Designing a nanobody against a YdhG-like protein

The target is an archaeal YdhG-like domain-containing protein: MAPQQNASPEMVDDYLARVTPRFRTALQQLRRTIKAAAPGAEEIISYKMPAFRDNGMLVYYGAFKDHCSFFIASAKVRRQFSAELKPFETGKGTLRFTPDRPLPSGLVTRIVKARVAENASRRHAK

The starting nanobody, numbered sequentially like the target: QVQLVESGGGLVQPGRSLRLSCAASGYDLPILLMAWYRQAPGKQRELVASIYIFGSTEYADSVKGRFTISRDNGKNTVYLQMNSLKPEDTAVYYCNVNDTDYWGQGTQVTVSS

Here is the predicted structure of the unmutated complex.
């Protein structure tokens, strides 16, 4: 098994340093919200963007040219919150936001906690 | 229930072009990465090209400048434009999503005179 080369907060710091300052501020706030919701989760770079994992992937986030995006690593969790996510959804499981219209922190917290619980129950049920 | 359906292969002469398509269905997560692999007889499956949801691409050295990967996020479809085909491009071509173990039947590309 190859060593994990990009499983560190420093790699996420490097990604965010290369994002424009306006989007960087929004993504740093999102990062803080996710970390608070899942304090045991590991930060990594996956698919060339920041992600969190805790007994499996939780969420991914990053910057496009003209917006930021948030991706939920669970179809079941996405469907559980579908009504609240609808204003942000632009495709199947792709959530778009901007610094002027951020994802509500309470919603992000509940999504992350739901995914943590889902991952924990899958591990326990084994 | 995930299905990957590759199409567009065929028999062509060296120097000609082909365009491959692959449609993904039944995959209920965001498709953050789409890729083309190929497998020639007696060889291992190898990565040909990748395209990330943000649009960045990566290519095997053997195809750089000749092949172009693209995707249509609205259709969950990935394409491979193959120009200046060579006999060594002969293989079964497979698409892949998110580095999963889901594979379709592939599409045969044969380049011979």
């Amino acid at each position: 098994m190859a060593p994990q080369q990009n499983a560190s907060p420093e790699m996420v710091d490097d990604y965010l340093a290369r994002v424009t300052p306006r989007f960087r501020t929004a993504l740093q706030q999102l990062r803080r919200t996710i970390k608070a919701a899942a304090p045991g989760a590991e930060e990594i770079i996956s698919y060339k963007m920041p992600a969190f994992r805790d007994n499996g992937m939780l969420v991914y986030y990053g910057a496009f040219k003209d917006h930021c995006s948030f991706f939920i690593a669970s179809a079941k969790v996405r469907r559980q919150f579908s009504a609240e996510l609808k204003p942000f959804e632009t495709g199947k499981g792709t959530l778009r936001f901007t610094p002027d219209r951020p994802l509500p922190s309470g919603l992000v917290t509940r999504i992350v906690k739901a995914r943590v619980a889902e991952n924990a129950s899958r591990r326990h049920a084994k | 229930q995930v299905q990957l359906v590759e199409s567009g292969g065929g028999l062509v002469q060296p120097g000609r072009s082909l365009r491959l398509s692959c449609a993904a269905s039944g995959y209920d997560l965001p498709i953050l990465l789409m890729a083309w692999y190929r497998q020639a007889p007696g060889k291992q499956r190898e990565l040909v090209a990748s395209i990330y949801i943000f649009g960045s691409t990566e290519y095997a050295d053997s195809v750089k400048g000749r092949f172009t990967i693209s995707r249509d996020n609205g259709k969950n479809t990935v394409y491979l434009q193959m120009n200046s085909l060579k006999p060594e491009d002969t293989a079964v071509y497979y698409c892949n999503v998110n580095d999963t173990d889901y594979w379709g039947q592939g599409t045969q590309v044969t380049v011979s005179s």

All structures and binding outcomes here are computational predictions, and none has been measured.

The starting nanobody is the template until a mutant improves on it. What follows from the binder changes D28Y in CDR1 and D99L in CDR3?

Prediction: The modelled interface deteriorates sharply, with no reliable placement on the target. In the template, D28 forms salt bridges with the target's helical R78 and R79, while D99 only grazes target Y47. Both acids are removed, so neither change alone can be blamed.

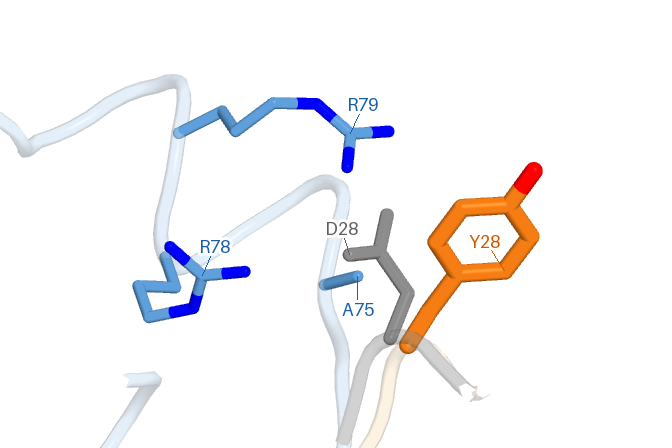
D28Y on the template's pose near target A75, R78 and R79, with the old side chain gray, the new orange and target residues blue. Only one of the repeated predictions is pictured each time, with dashes for its possible hydrogen bonds; only those that persist from model to model count as bonds in the text.

How do I53V and F54Y fare in CDR2?

Prediction: Together they are damaging. The shorter valine keeps target F64 but loses F71, and the tyrosine keeps target M49 and F64 but loses G62 and A63. Their separate effects are unknown.

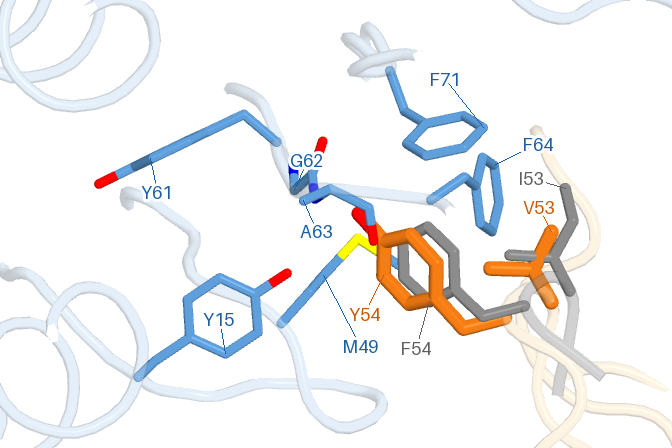
I53V and F54Y with target M49, G62, A63, F64 and F71.

What about L32Y in CDR1 with Y52I in CDR2?

Prediction: The interface deteriorates greatly, and the nanobody binds differently in the model. L32 nestles among target Y47, Y60 and F71, whereas Y32 meets F64, F71 and T94 and hydrogen-bonds to H67 and R96. Position 52 leaves target Y47 and K48 and merely brushes K92, G93 and T94.

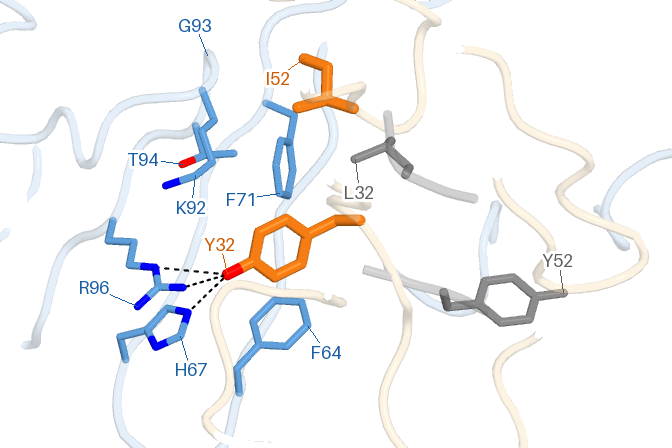
L32Y and Y52I with target F64, H67, F71, K92, G93, T94 and R96.

What does L29P do to CDR1?

Prediction: It is severely damaging, leaving the binding position uncertain. L29 lies against target A73 and S74. Proline restricts the backbone and may distort the loop that also carries D28.

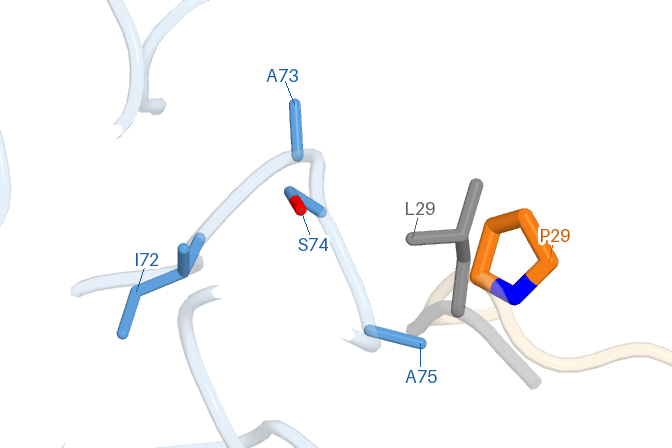
L29P on the template's pose, near target A73, S74 and A75.

How does the single CDR1 change D28W turn out?

Prediction: The interface deteriorates badly. Tryptophan still touches target A75 but loses the salt bridges to R78 and R79 and a backbone hydrogen bond to R78. Binder F54 and N98 also lose some packing. A large neutral ring seems a poor substitute for an acid beside these arginines.

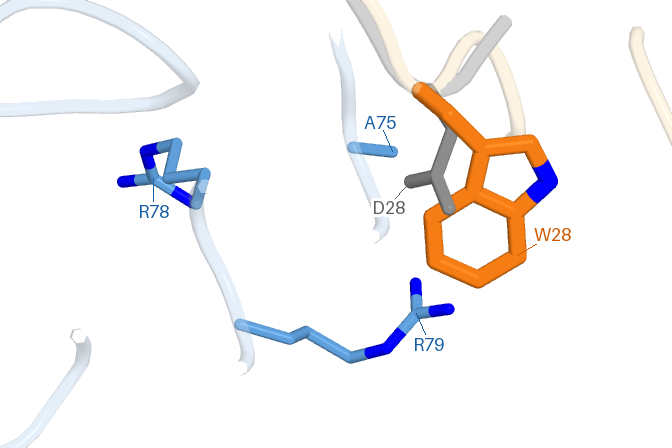
D28W with target A75, R78 and R79.

What happens with Y52F in CDR2?

Prediction: The change is highly damaging, and no dependable complex emerges. Y52 rests against target Y47 and K48, and phenylalanine lacks only its hydroxyl. No hydrogen bond is seen for that group, so the contacts leave this result unexplained.

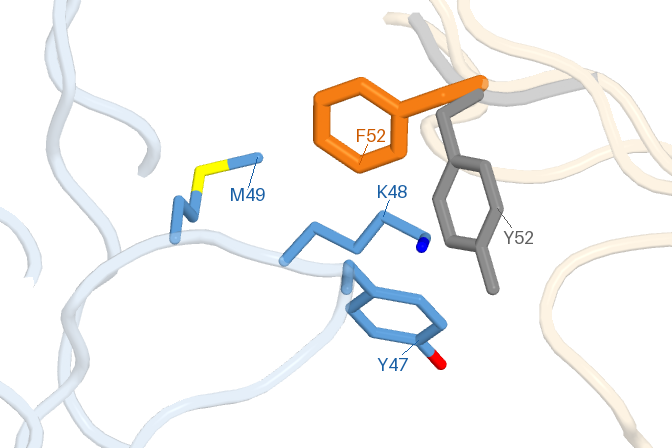
Y52F on the template's pose, near target Y47, K48 and M49.

And N98T in CDR3?

Prediction: The interface deteriorates steeply, without a settled binding position. N98 lies against target Y47 and makes a backbone hydrogen bond with it. Threonine is also polar, but its branching close to the backbone may disturb that geometry.

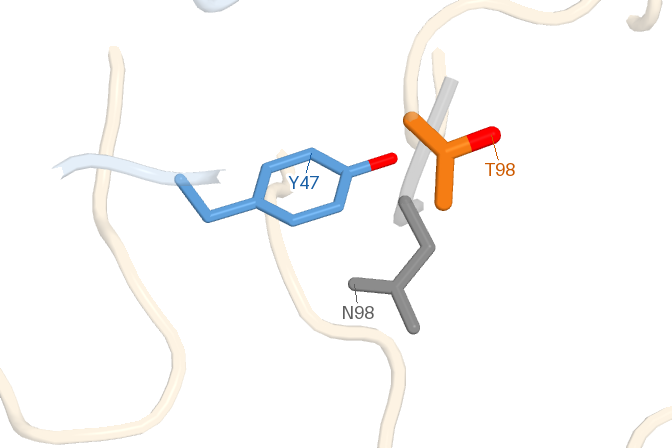
N98T with target Y47.

What does N98V do at the same position?

Prediction: It too is very damaging, with the complex again uncertain. Valine has threonine's shape without its hydroxyl, suggesting that this shape, polar or not, is a poor replacement for asparagine beside target Y47.

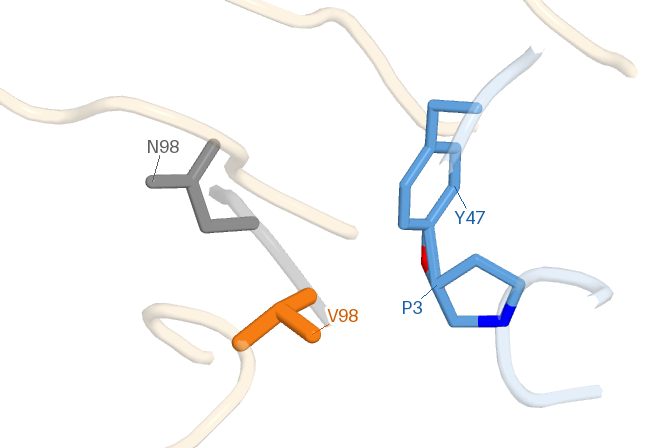
N98V with target P3 and Y47.

How does D28R in CDR1 fare with S56L in CDR2?

Prediction: The pair is severely damaging and gives no trustworthy placement. S56 only skims target K48, while D28R puts a positive charge where the template faces target R78 and R79. Repulsion is plausible, although the leucine may contribute.

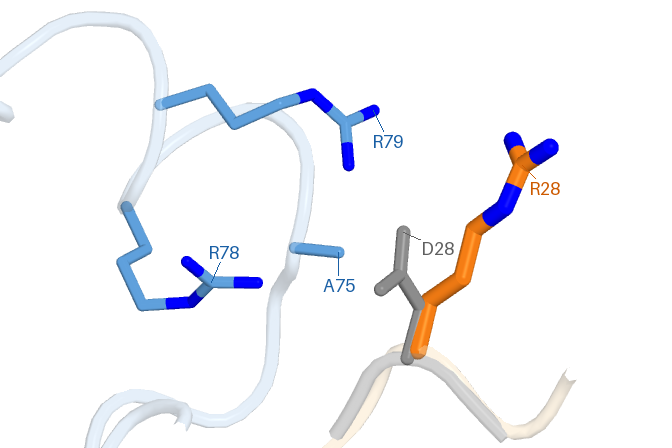
D28R on the template's pose, near target A75, R78 and R79.

What comes of Y52S in CDR2 with D99L in CDR3?

Prediction: The interface deteriorates heavily, and the model cannot place the nanobody securely. Serine keeps a hydroxyl but removes the ring lying against target Y47 and K48, while leucine replaces an acid near Y47. Either could be responsible.

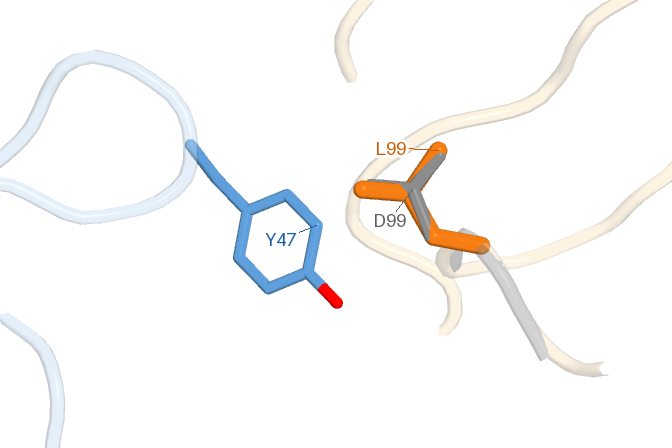
D99L on the template's pose, near target Y47.

What is the effect of F54N in CDR2?

Prediction: The modelled interface improves, and this mutant becomes the template. Asparagine keeps the contact with target F64 but gives up M49, G62 and A63. Those contacts are apparently dispensable. A small polar side chain may sit more comfortably here, though no new interaction explains the gain.

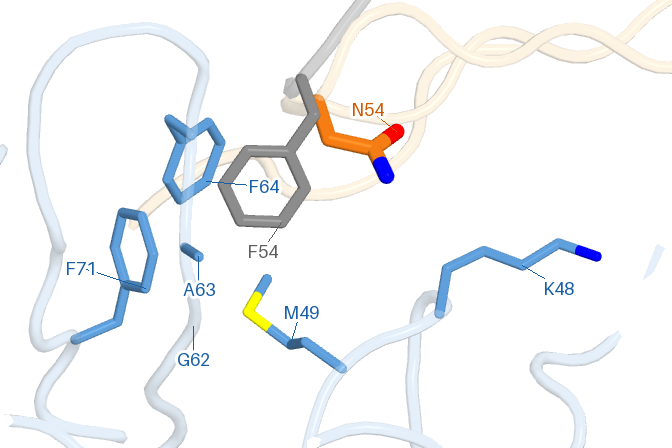
F54N with target M49, G62, A63 and F64.

How does this template take E58F in CDR2 with N98I in CDR3?

Prediction: The combination is highly damaging, leaving no credible binding position. Phenylalanine cannot make E58's salt bridge with target K48. Isoleucine branches like the earlier replacements of N98 beside target Y47, but its share of the loss is unknown.

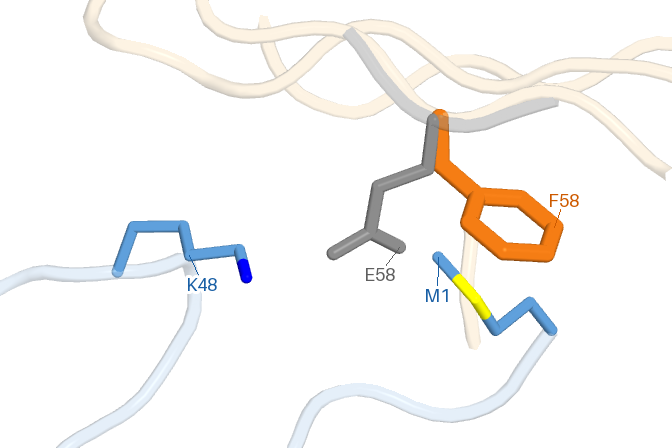
E58F on the template's pose, near target M1 and K48.

What about L32I in CDR1 with Y52F in CDR2?

Prediction: The interface deteriorates drastically, and the placement is unreliable. Isoleucine reshapes the side chain that fits among target Y47, Y60 and F71. Because Y52F was already very damaging alone, this says little about L32I.

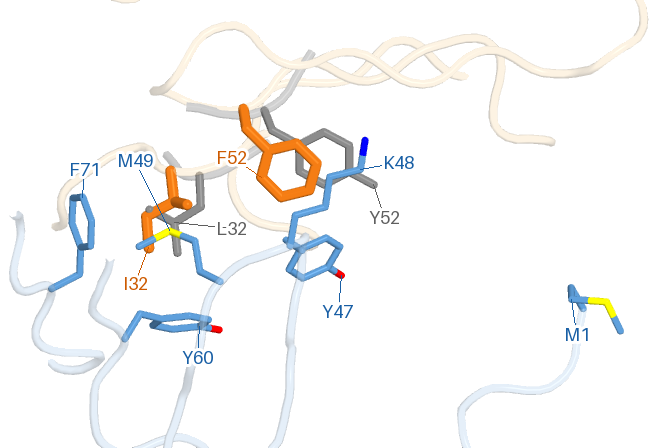
L32I and Y52F with target Y47, K48, Y60 and F71.

What do S56K and E58Q do in CDR2?

Prediction: They are tolerated, with about the same result, and the template is kept. K56 now lies against target K48, while Q58 loses the salt bridge and hardly reaches that lysine. Binder N98 also loses its hydrogen bond with target Y47. The new packing may offset these losses.

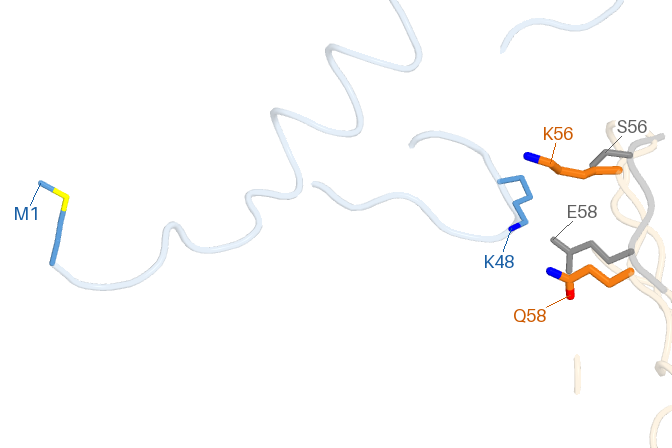
S56K and E58Q with target M1 and K48.

How does L29G in CDR1 turn out?

Prediction: It is damaging. In this template L29 covers target A73, S74 and A75, whereas glycine retains only a faint contact with A75. Lost packing or a looser loop could account for the cost.

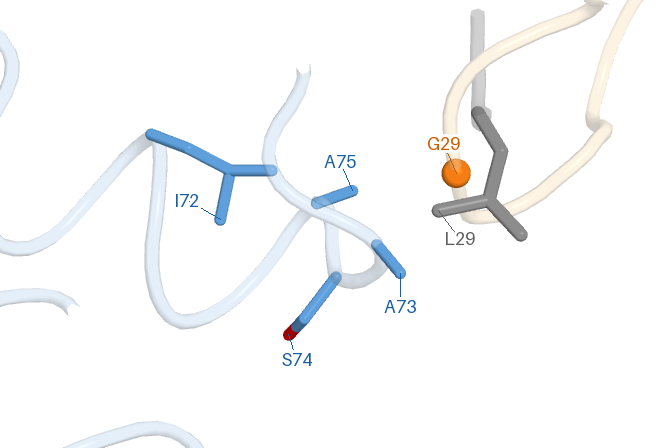
L29G with target A73, S74 and A75.

What happens with E58R in CDR2?

Prediction: The interface deteriorates strongly, and the nanobody shifts. The salt bridge with target K48 disappears, and arginine finds no lasting partner. Since neutral glutamine was tolerated alongside S56K, a positive charge at this particular position may matter more than the missing bridge.

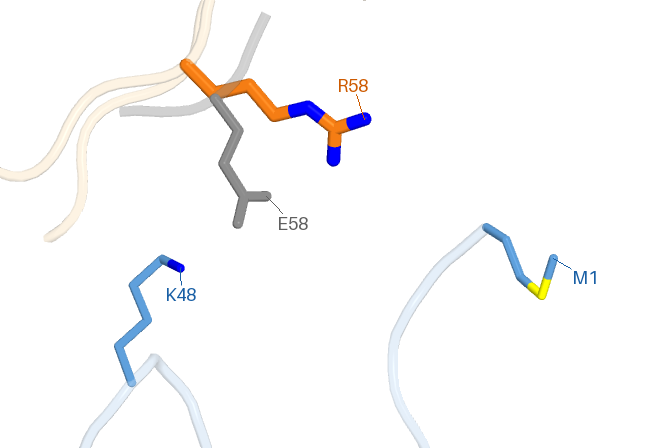
E58R with target M1 and K48.

What follows from L29G together with L33R in CDR1?

Prediction: The pair is advantageous and is carried forward. G29 gives up the packing against target A73, S74 and A75 and only brushes R78 and K92. R33 lies against target Y47, as leucine did, and binder D99 gains a hydrogen bond to Y47. Since L29G alone was damaging, L33R makes the difference in this background, perhaps by helping to position D99. It was not tried without L29G.

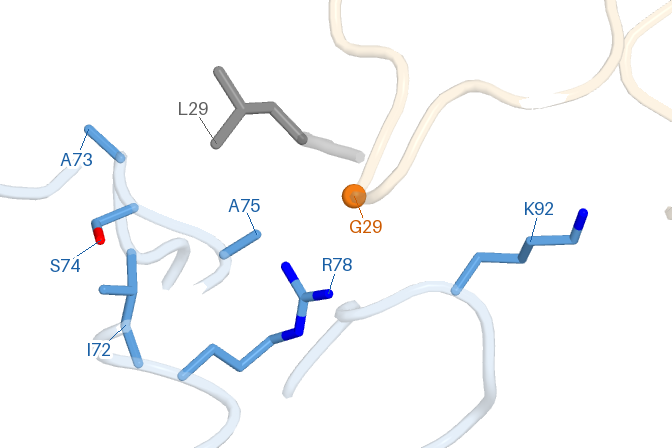
L29G with target A73, S74, A75, R78 and K92.

The best design overall carries L29G, L33R and F54N, and its confidently modelled interface is much improved over the start: QVQLVESGGGLVQPGRSLRLSCAASGYDGPILRMAWYRQAPGKQRELVASIYINGSTEYADSVKGRFTISRDNGKNTVYLQMNSLKPEDTAVYYCNVNDTDYWGQGTQVTVSS

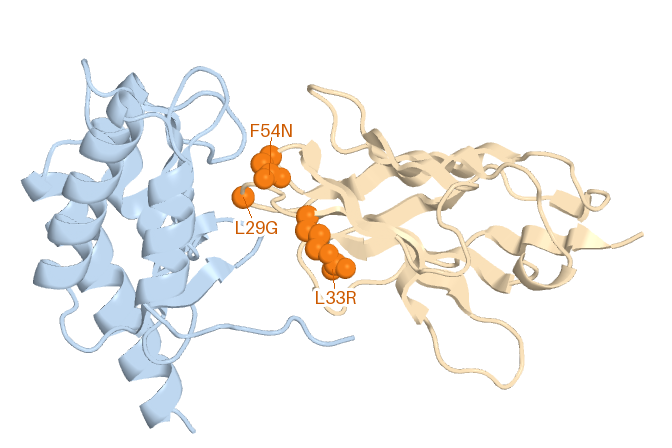
The final complex, with the target pale blue, the binder pale orange and the changed side chains as orange spheres.

For this target, the predictions favor an acid at binder position 28, facing the target's R78 and R79. They favor surrounding target Y47 with the binder's hydrophobic L32, aromatic Y52 and long, basic R33, with N98 and D99 supplying hydrogen bonds. The binder's P30, L32 and I53 provide nonpolar cover for target F71, while a small polar asparagine at 54 does better than phenylalanine beside target F64. Glutamate at 58 complements target K48, though glutamine is tolerated together with K56.

The predictions argue against bulky or positive residues at binder position 28, proline at 29, loss of the tyrosine at 52, side chains branched near the backbone at 98, and arginine at 58. Glycine at 29 is favored only in the company of R33.